Minibinder design against a DUF3024 family protein from Comamonadaceae

Target sequence: MAFSEFEVRRIIKVVAGFVEKRRPPAYVRDQLDLMFSIEGQSVLLRQKRRLMDGEVIERPFAKATWVKTQQVWKLYWQRADLKWHSYEPAAAVSTIEAFCDVVDKDLYRCFWG

Starting binder, 63 residues: MLSEKTKKILKKLKKYLKALKEYSKEKGHGERYWRGWFLGIATIFFSPEQSEKILKKFEKELQ

Co-folded model of the target and the binder:
Amino acid sequence: MAFSEFEVRRIIKVVAGFVEKRRPPAYVRDQLDLMFSIEGQSVLLRQKRRLMDGEVIERPFAKATWVKTQQVWKLYWQRADLKWHSYEPAAAVSTIEAFCDVVDKDLYRCFWG
Amino acid sequence: MLSEKTKKILKKLKKYLKALKEYSKEKGHGERYWRGWFLGIATIFFSPEQSEKILKKFEKELQ
Repeated sequence: MAFSEFEVRRIIKVVAGFVEKRRPPAYVRDQLDLMFSIEGQSVLLRQKRRLMDGEVIERPFAKATWVKTQQVWKLYWQRADLKWHSYEPAAAVSTIEAFCDVVDKDLYRCFWG
Repeated sequence: MLSEKTKKILKKLKKYLKALKEYSKEKGHGERYWRGWFLGIATIFFSPEQSEKILKKFEKELQ
């Protein structure tokens, strides 16, 4: 069920490229930054924030989960209830590149506001 | 009635807005990019409503 080493490297290449394109400038990154992680069959996009007291928190806001039997990435976003909800406008996409494109465009202002 | 701490934060935020707009232009990003990141930073320090007002004010000052 876990991704192969080749699959992970490809996913990292695509998602890291997207994150580098979309992340804020270097001089802002101490306060607010964009990152990703791979957890099981899921890719998560996270924002790192430095709070006023100096505490650093990371909050996930977008998730894509690979469903091998269906050969799709199911897309989710985190709402104010802090639960993952299906991203109804594009509930599934066929490629990790399409996930990045959906998040980048954010047609319904769910990910970036 | 602004504290010195608040004045420093606002000055820093104004510098961030300038830098975000320049970087956005350099990288081919649009208004949604620099507006989104600016409000993300500003809301660390101010309410969402205050952050929007600050953005409006700084946009006028940087015109």

The site comprised the target's stretch from K21 to L34, a strand region from Q47 to M52, and C-terminal residues from D104 to G113. It mixed nonpolar side chains, such as P25, V28, L32 and W112, with many basic ones. The starting binder met it through its first two helices and the loop between them. All structures and changes in binding described here were predicted by a computational model, and none was observed experimentally.

Each round made substitutions in the reference, the best design up to that point, and was compared with it. Substituted residues always belong to the binder.

Round 1. Y23->F + Y33->L was predicted to diminish binding greatly. Binder Y23, in helix 1, had rested against target P25, while Y33, in helix 2, had hydrogen-bonded to the backbone of target R23. Both substitutions removed a hydroxyl, and leucine also gave up the ring. The model could not place the variant reliably, and neither substitution could be blamed individually. The starting design remained the reference.

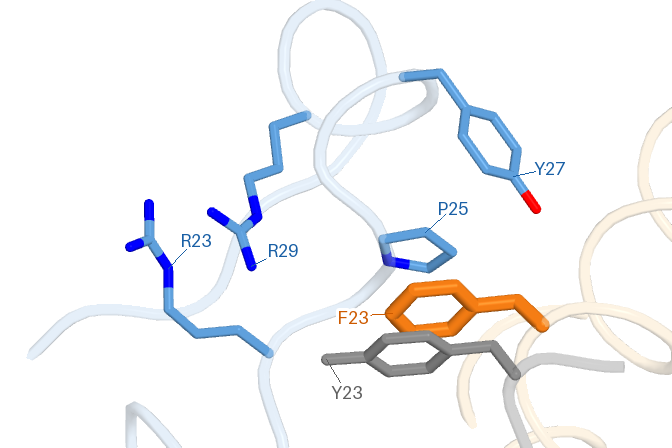
Y23->F near target R23, P25, Y27 and R29, with the old side chain in gray, the new one in orange and target residues in blue. In every panel, a dashed line is a polar contact in that particular model; some don't hold up in repeat predictions, and the text doesn't count them.

Round 2. K15->R left predicted binding essentially unchanged. Neither side chain made a lasting contact with the target from this helix 1 position, and the positive charge was conserved. The substitution was not kept.

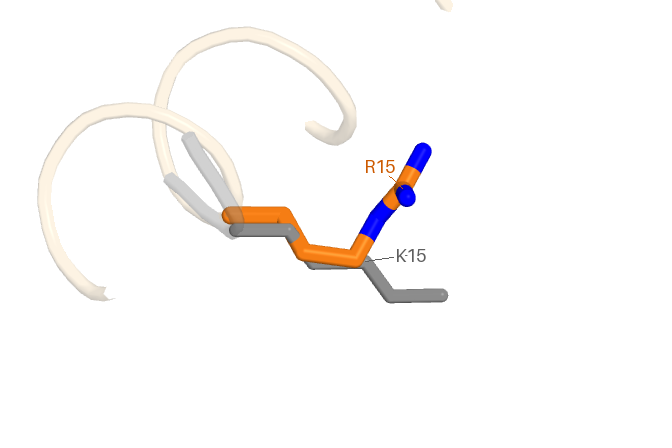
K15->R, with no target residue near enough to be drawn.

Round 3. H29->E + I44->K came out far behind in the prediction. Binder H29, in the loop, had lain against target K21 and hydrogen-bonded to its backbone. I44, in helix 2, had packed against target Q31 and L51. Glutamate lacks histidine's ring, and lysine brought a positive charge to a greasy contact near target R49 and R50. Either could have hurt, but no dependable structure emerged to tell them apart. Both were dropped.

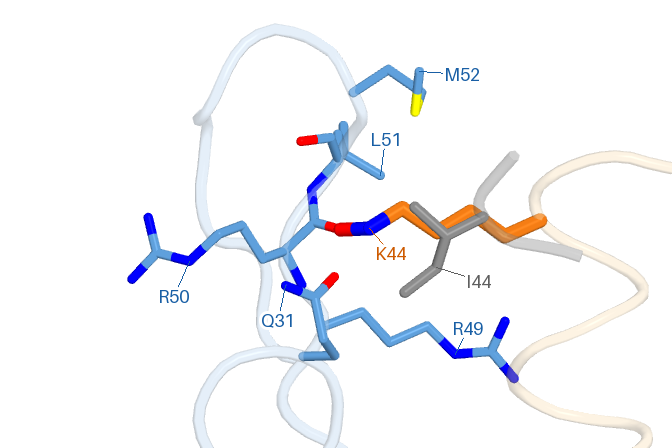
I44->K beside target Q31, R49, R50, L51 and M52.

Round 4. With H29->N alone, the binder was predicted to bind much worse. Its placement on the target again became uncertain. Asparagine can donate a hydrogen bond, but it is smaller than histidine and has no ring, which suggested that reach or packing against target K21 mattered as well as polarity. H29 was retained.

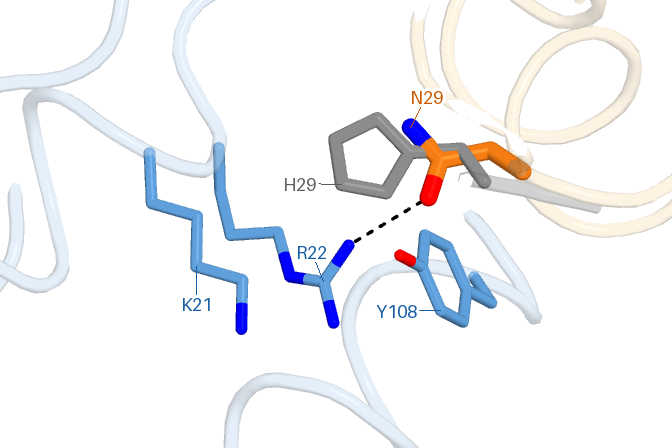
H29->N near target K21, R22 and Y108.

Round 5. The predicted effect of I44->P was negative. Where isoleucine had packed against target Q31 and L51, proline only grazed target R49, R50 and M52, and neighbouring binder F45 lost its contact with Q31. Proline offers less nonpolar surface and lacks a backbone NH, so it may also have distorted the end of helix 2. It was rejected.

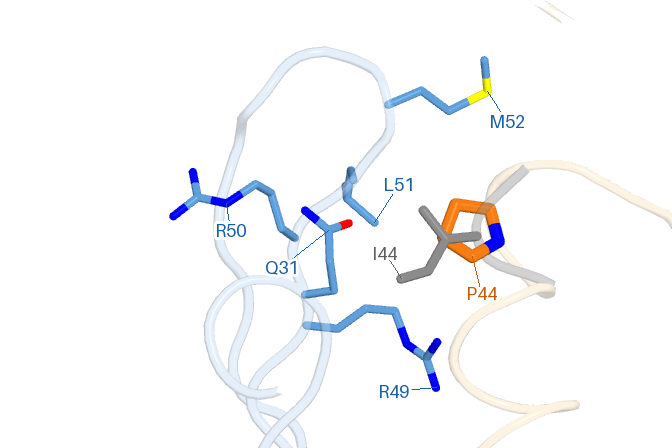
I44->P with target Q31, R49, R50, L51 and M52.

Round 6. Y16->E made the design less likely to bind, by the model. The tyrosine, in helix 1, had covered target V28, and the variant had no trustworthy bound arrangement. A short, charged side chain was probably a poor partner for that nonpolar valine. The reference stood.

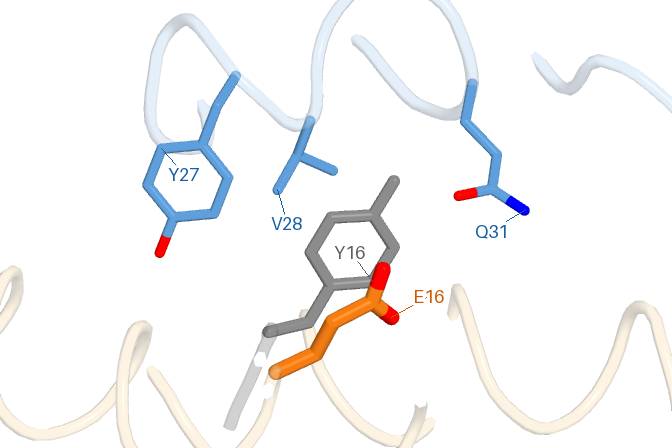
Y16->E facing target Y27, V28 and Q31.

Round 7. F45->S was predicted to diminish binding sharply. Binder F45, at the end of helix 2, had packed against target Q31 and M52. Serine is too small to supply a comparable surface, a plausible reason why the model no longer settled on a complex. It was discarded.

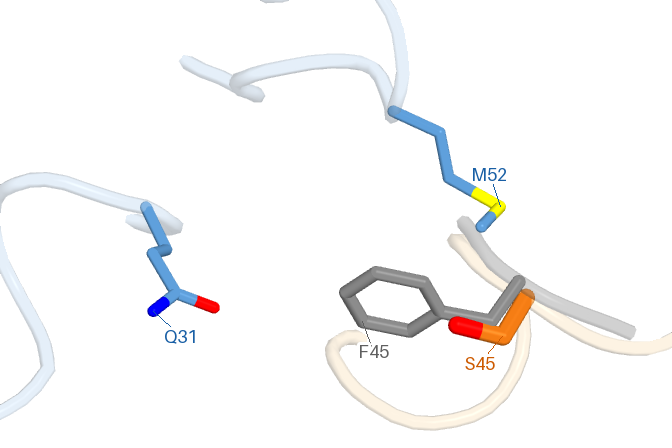
F45->S next to target Q31 and M52.

Round 8. F45->E came out behind in the prediction. Glutamate still touched target M52 but not Q31, and binder R32 gained some packing against target D106. The longer side chain may have preserved a little of what serine could not, yet neither polar residue replaced the phenyl ring. F45 stayed.

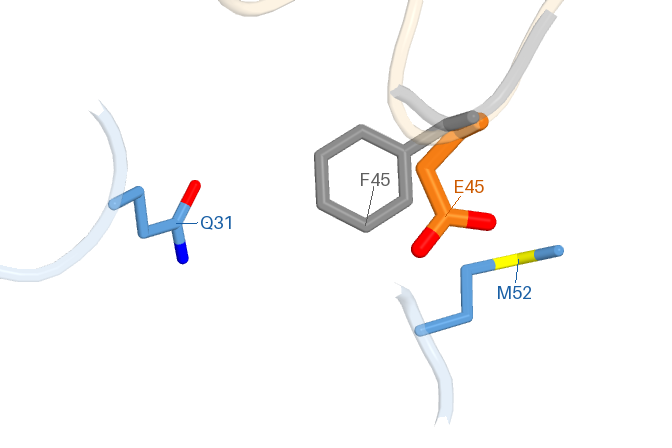
F45->E next to target Q31 and M52.

Round 9. G40->Q was predicted to boost binding greatly. Glycine, in helix 2, had offered only a backbone hydrogen bond to target R49. Glutamine hydrogen-bonded to R49 and also to the backbone of target W112. Elsewhere, binder Y16 gained packing and a hydrogen bond with target Q31, and binder K15 reached target Y27, while binder I41 and I44 lost contact with target V28 and Q31, respectively. The amide seemed to fill an empty polar space between the target's strand and its C-terminus, and glutamine also favors a helix more than glycine does. This variant became the reference.

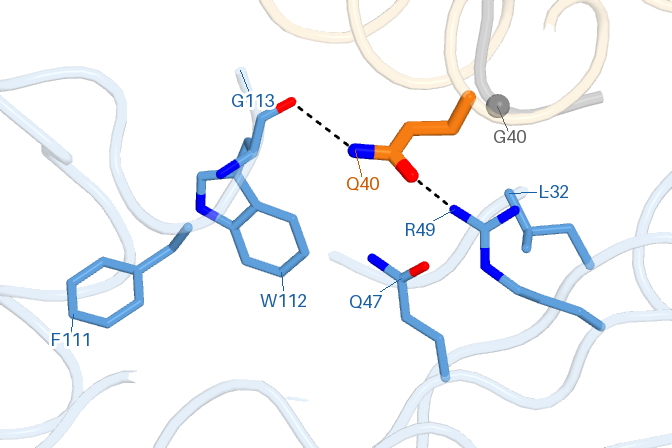
G40->Q among target L32, Q47, R49, F111, W112 and G113.

Round 10. A19->K + I44->G was predicted to bind far worse. In helix 1, alanine had only brushed target P25 and Y27, whereas lysine packed against Y27 and made a backbone hydrogen bond to it. Glycine gave up the packing on target L51 and formed a main-chain hydrogen bond with target M52. Other contacts shifted too, with binder Y16 losing Y27 and its hydrogen bond to target Q31. Loss of the isoleucine would fit round 5, but the pair was not separated. Neither was kept.

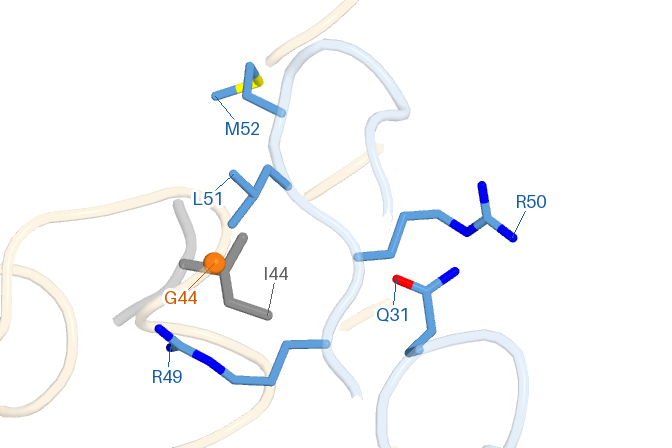
I44->G beside target Q31, R49, R50, L51 and M52.

Round 11. R32->Q + I41->L, both in helix 2, came out ahead in the prediction. Binder R32 had made a salt bridge with target D106 and hydrogen bonds to the backbone of target K105 and D106, but had also pressed against the like-charged target R109. Glutamine exchanged all this for a hydrogen bond to target R22. Leucine kept the isoleucine's contacts with target Q31 and L32 and added V28. Binder Q40 traded its side-chain hydrogen bond to target R49 for one to target Q47. Less repulsion and fuller nonpolar packing were both plausible causes, and the two substitutions entered the reference together.

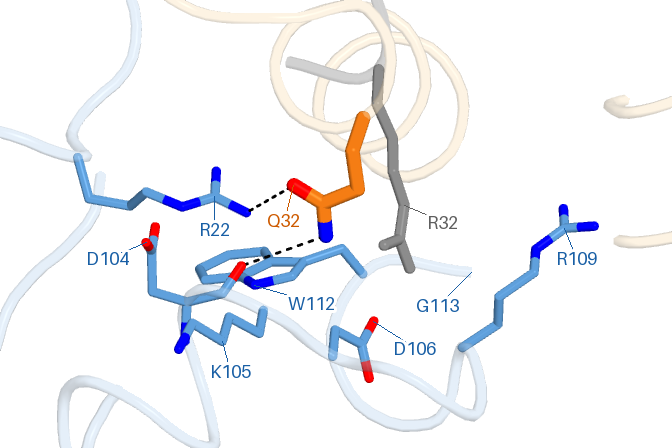
R32->Q near target R22, D104, K105, D106 and R109.

Round 12. Y33->R + F45->I had a strongly negative predicted effect. Binder Y33 had packed against target R22 and hydrogen-bonded to the backbone of target R23. Arginine instead bonded to the backbone of target K21 and formed a salt bridge with target D104, but placed its charge beside R22. Binder H29 lost its hold on K21. Isoleucine at 45 kept target M52 and lost Q31, as glutamate had. Charge repulsion, the displaced loop contact or the missing rings could each have contributed. The pair was set aside.

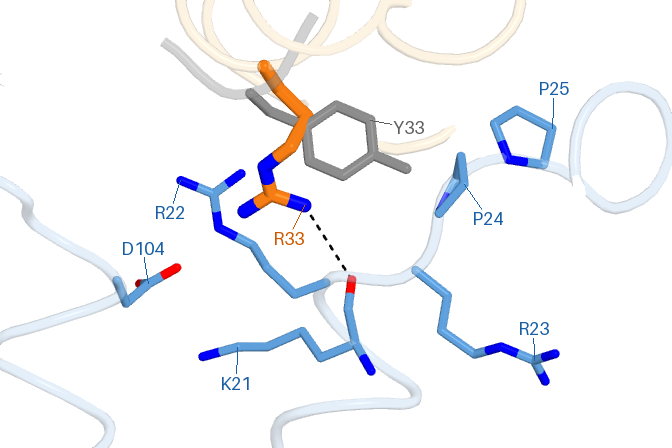
Y33->R among target K21, R22, R23, P24, P25 and D104.

Round 13. H29->Y came out about level in the prediction. Tyrosine reproduced both the packing on target K21 and the hydrogen bond to its backbone. Set against asparagine in round 4, though on a different reference, this suggested that the loop position suited a ring able to donate a hydrogen bond. The reference kept H29.

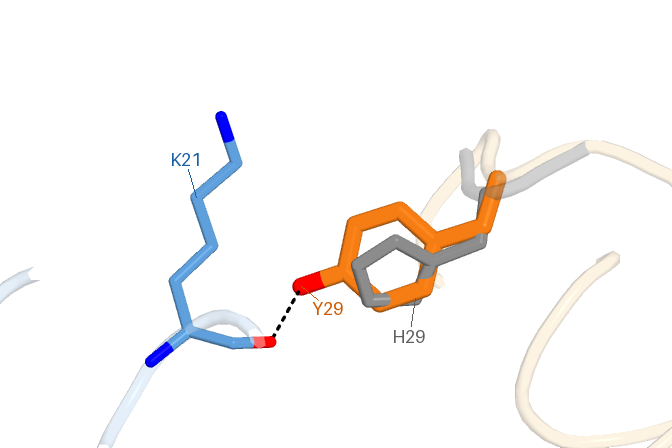
H29->Y against target K21.

Round 14. The predicted effect of L39->M was neutral. Leucine, in helix 2, had lain just at the edge of target R109, W112 and G113. Methionine packed against G113, while binder T43 lost a hydrogen bond to target R49. These changes may have offset each other, or mattered little. L39 was retained.

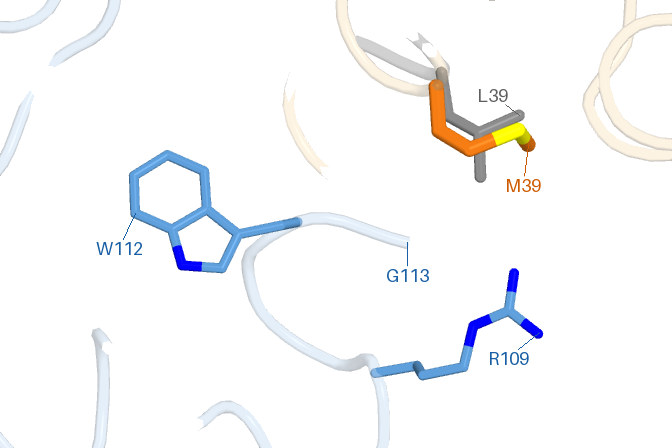
L39->M near target R109, W112 and G113.

Round 15. With A19->E + Q32->H, the design was about as likely to bind as before, by the model. Glutamate weakened the contact alanine had made with target Y27. Histidine lost the hydrogen bond to target R22 and only skimmed R22, D104 and K105. Among other shifts, binder Y33 gained packing on target R23 and binder Q40 on target L32. Unless such gains compensated, neither original contact appeared essential. The substitutions were not carried forward.

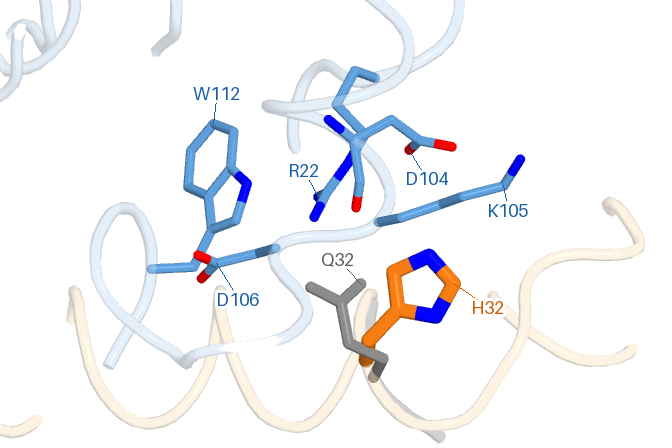
Q32->H near target R22, D104, K105, D106 and W112.

Round 16. W37->F was predicted to diminish binding severely. Binder W37, in helix 2, had nestled among target R23, P24, L32, L34 and W112 and hydrogen-bonded to the backbone of target R22. Phenylalanine kept most of the packing but did not reach L34 and had no NH for the hydrogen bond. Binder Q32 also lost its bond to R22, and binder Q40 and T43 lost theirs to target R49. The indole's size and donor group seemed to seat the whole helix, and W37 stayed.

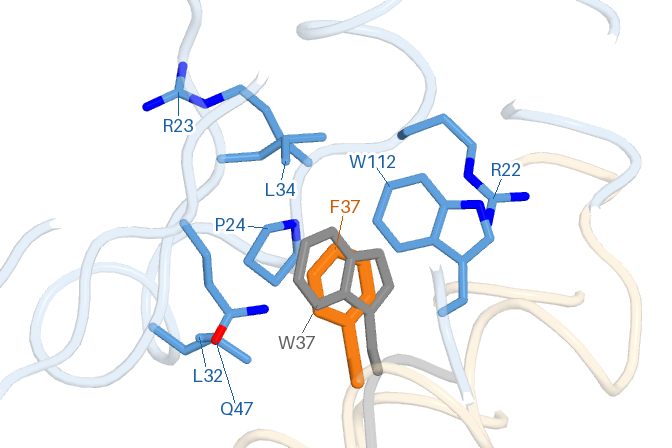
W37->F among target R22, R23, P24, L32, L34, Q47 and W112.

Round 17. K15->L + Q32->Y was predicted to bind worse. Position 15 had no persistent target contact with either side chain. Tyrosine at 32 packed against target R22 in place of glutamine's hydrogen bond. Histidine had lost that bond in round 15 with no net penalty, so the contacts did not explain the decline. Tyrosine's bulk or a leucine left exposed might have been responsible. Both were rejected.

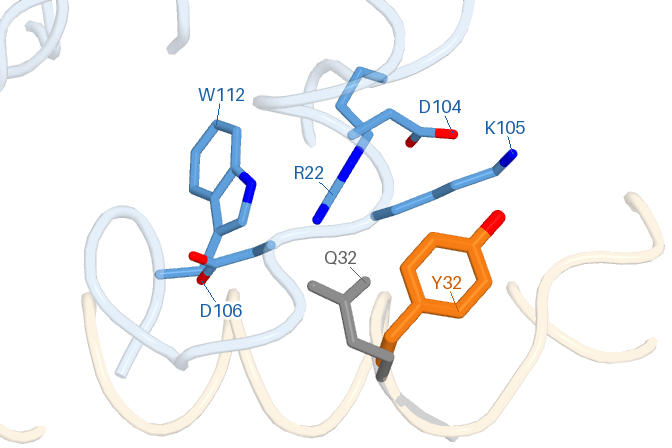
Q32->Y near target R22, D104, K105, D106 and W112.

The best design overall was the one from round 11, carrying R32->Q + G40->Q + I41->L. It was predicted to bind far better than the starting binder, and its interface was modelled with confidence.

Final binder: MLSEKTKKILKKLKKYLKALKEYSKEKGHGEQYWRGWFLQLATIFFSPEQSEKILKKFEKELQ

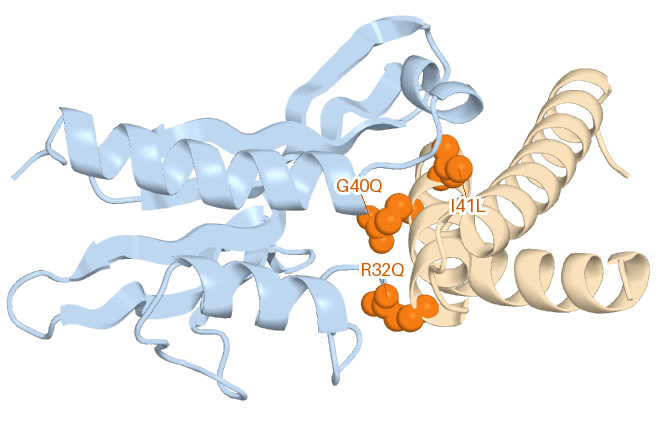
The whole final complex, with the target in pale blue, the binder in pale orange and the side chains that differ from the start as orange spheres.

The predictions favored a binder anchored by tryptophan at 37, filling the pocket lined by target P24, L32, L34 and W112 and bonding to the backbone of target R22. They favored glutamine at 40, reaching the polar groups of target Q47 and W112. Around this centre they preferred substantial packing side chains: tyrosine at 16 against target V28, isoleucine at 44 against target L51, and phenylalanine at 45 across target Q31 and M52. The loop did best with histidine or tyrosine at 29, against target K21. Glutamine at 32 and leucine at 41 were favored as a pair, while the binder's tyrosines at 23 and 33 were only ever changed alongside other residues, in variants that fell far behind.

Binder positions 15 and 39 tolerated conservative changes. The predictions argued against shrinking the anchor or the loop ring, putting small or charged residues at 16 or 45, and using helix-breaking residues at 44. More tentatively, they disfavored arginine beside target R22 or R109, even where it made a salt bridge.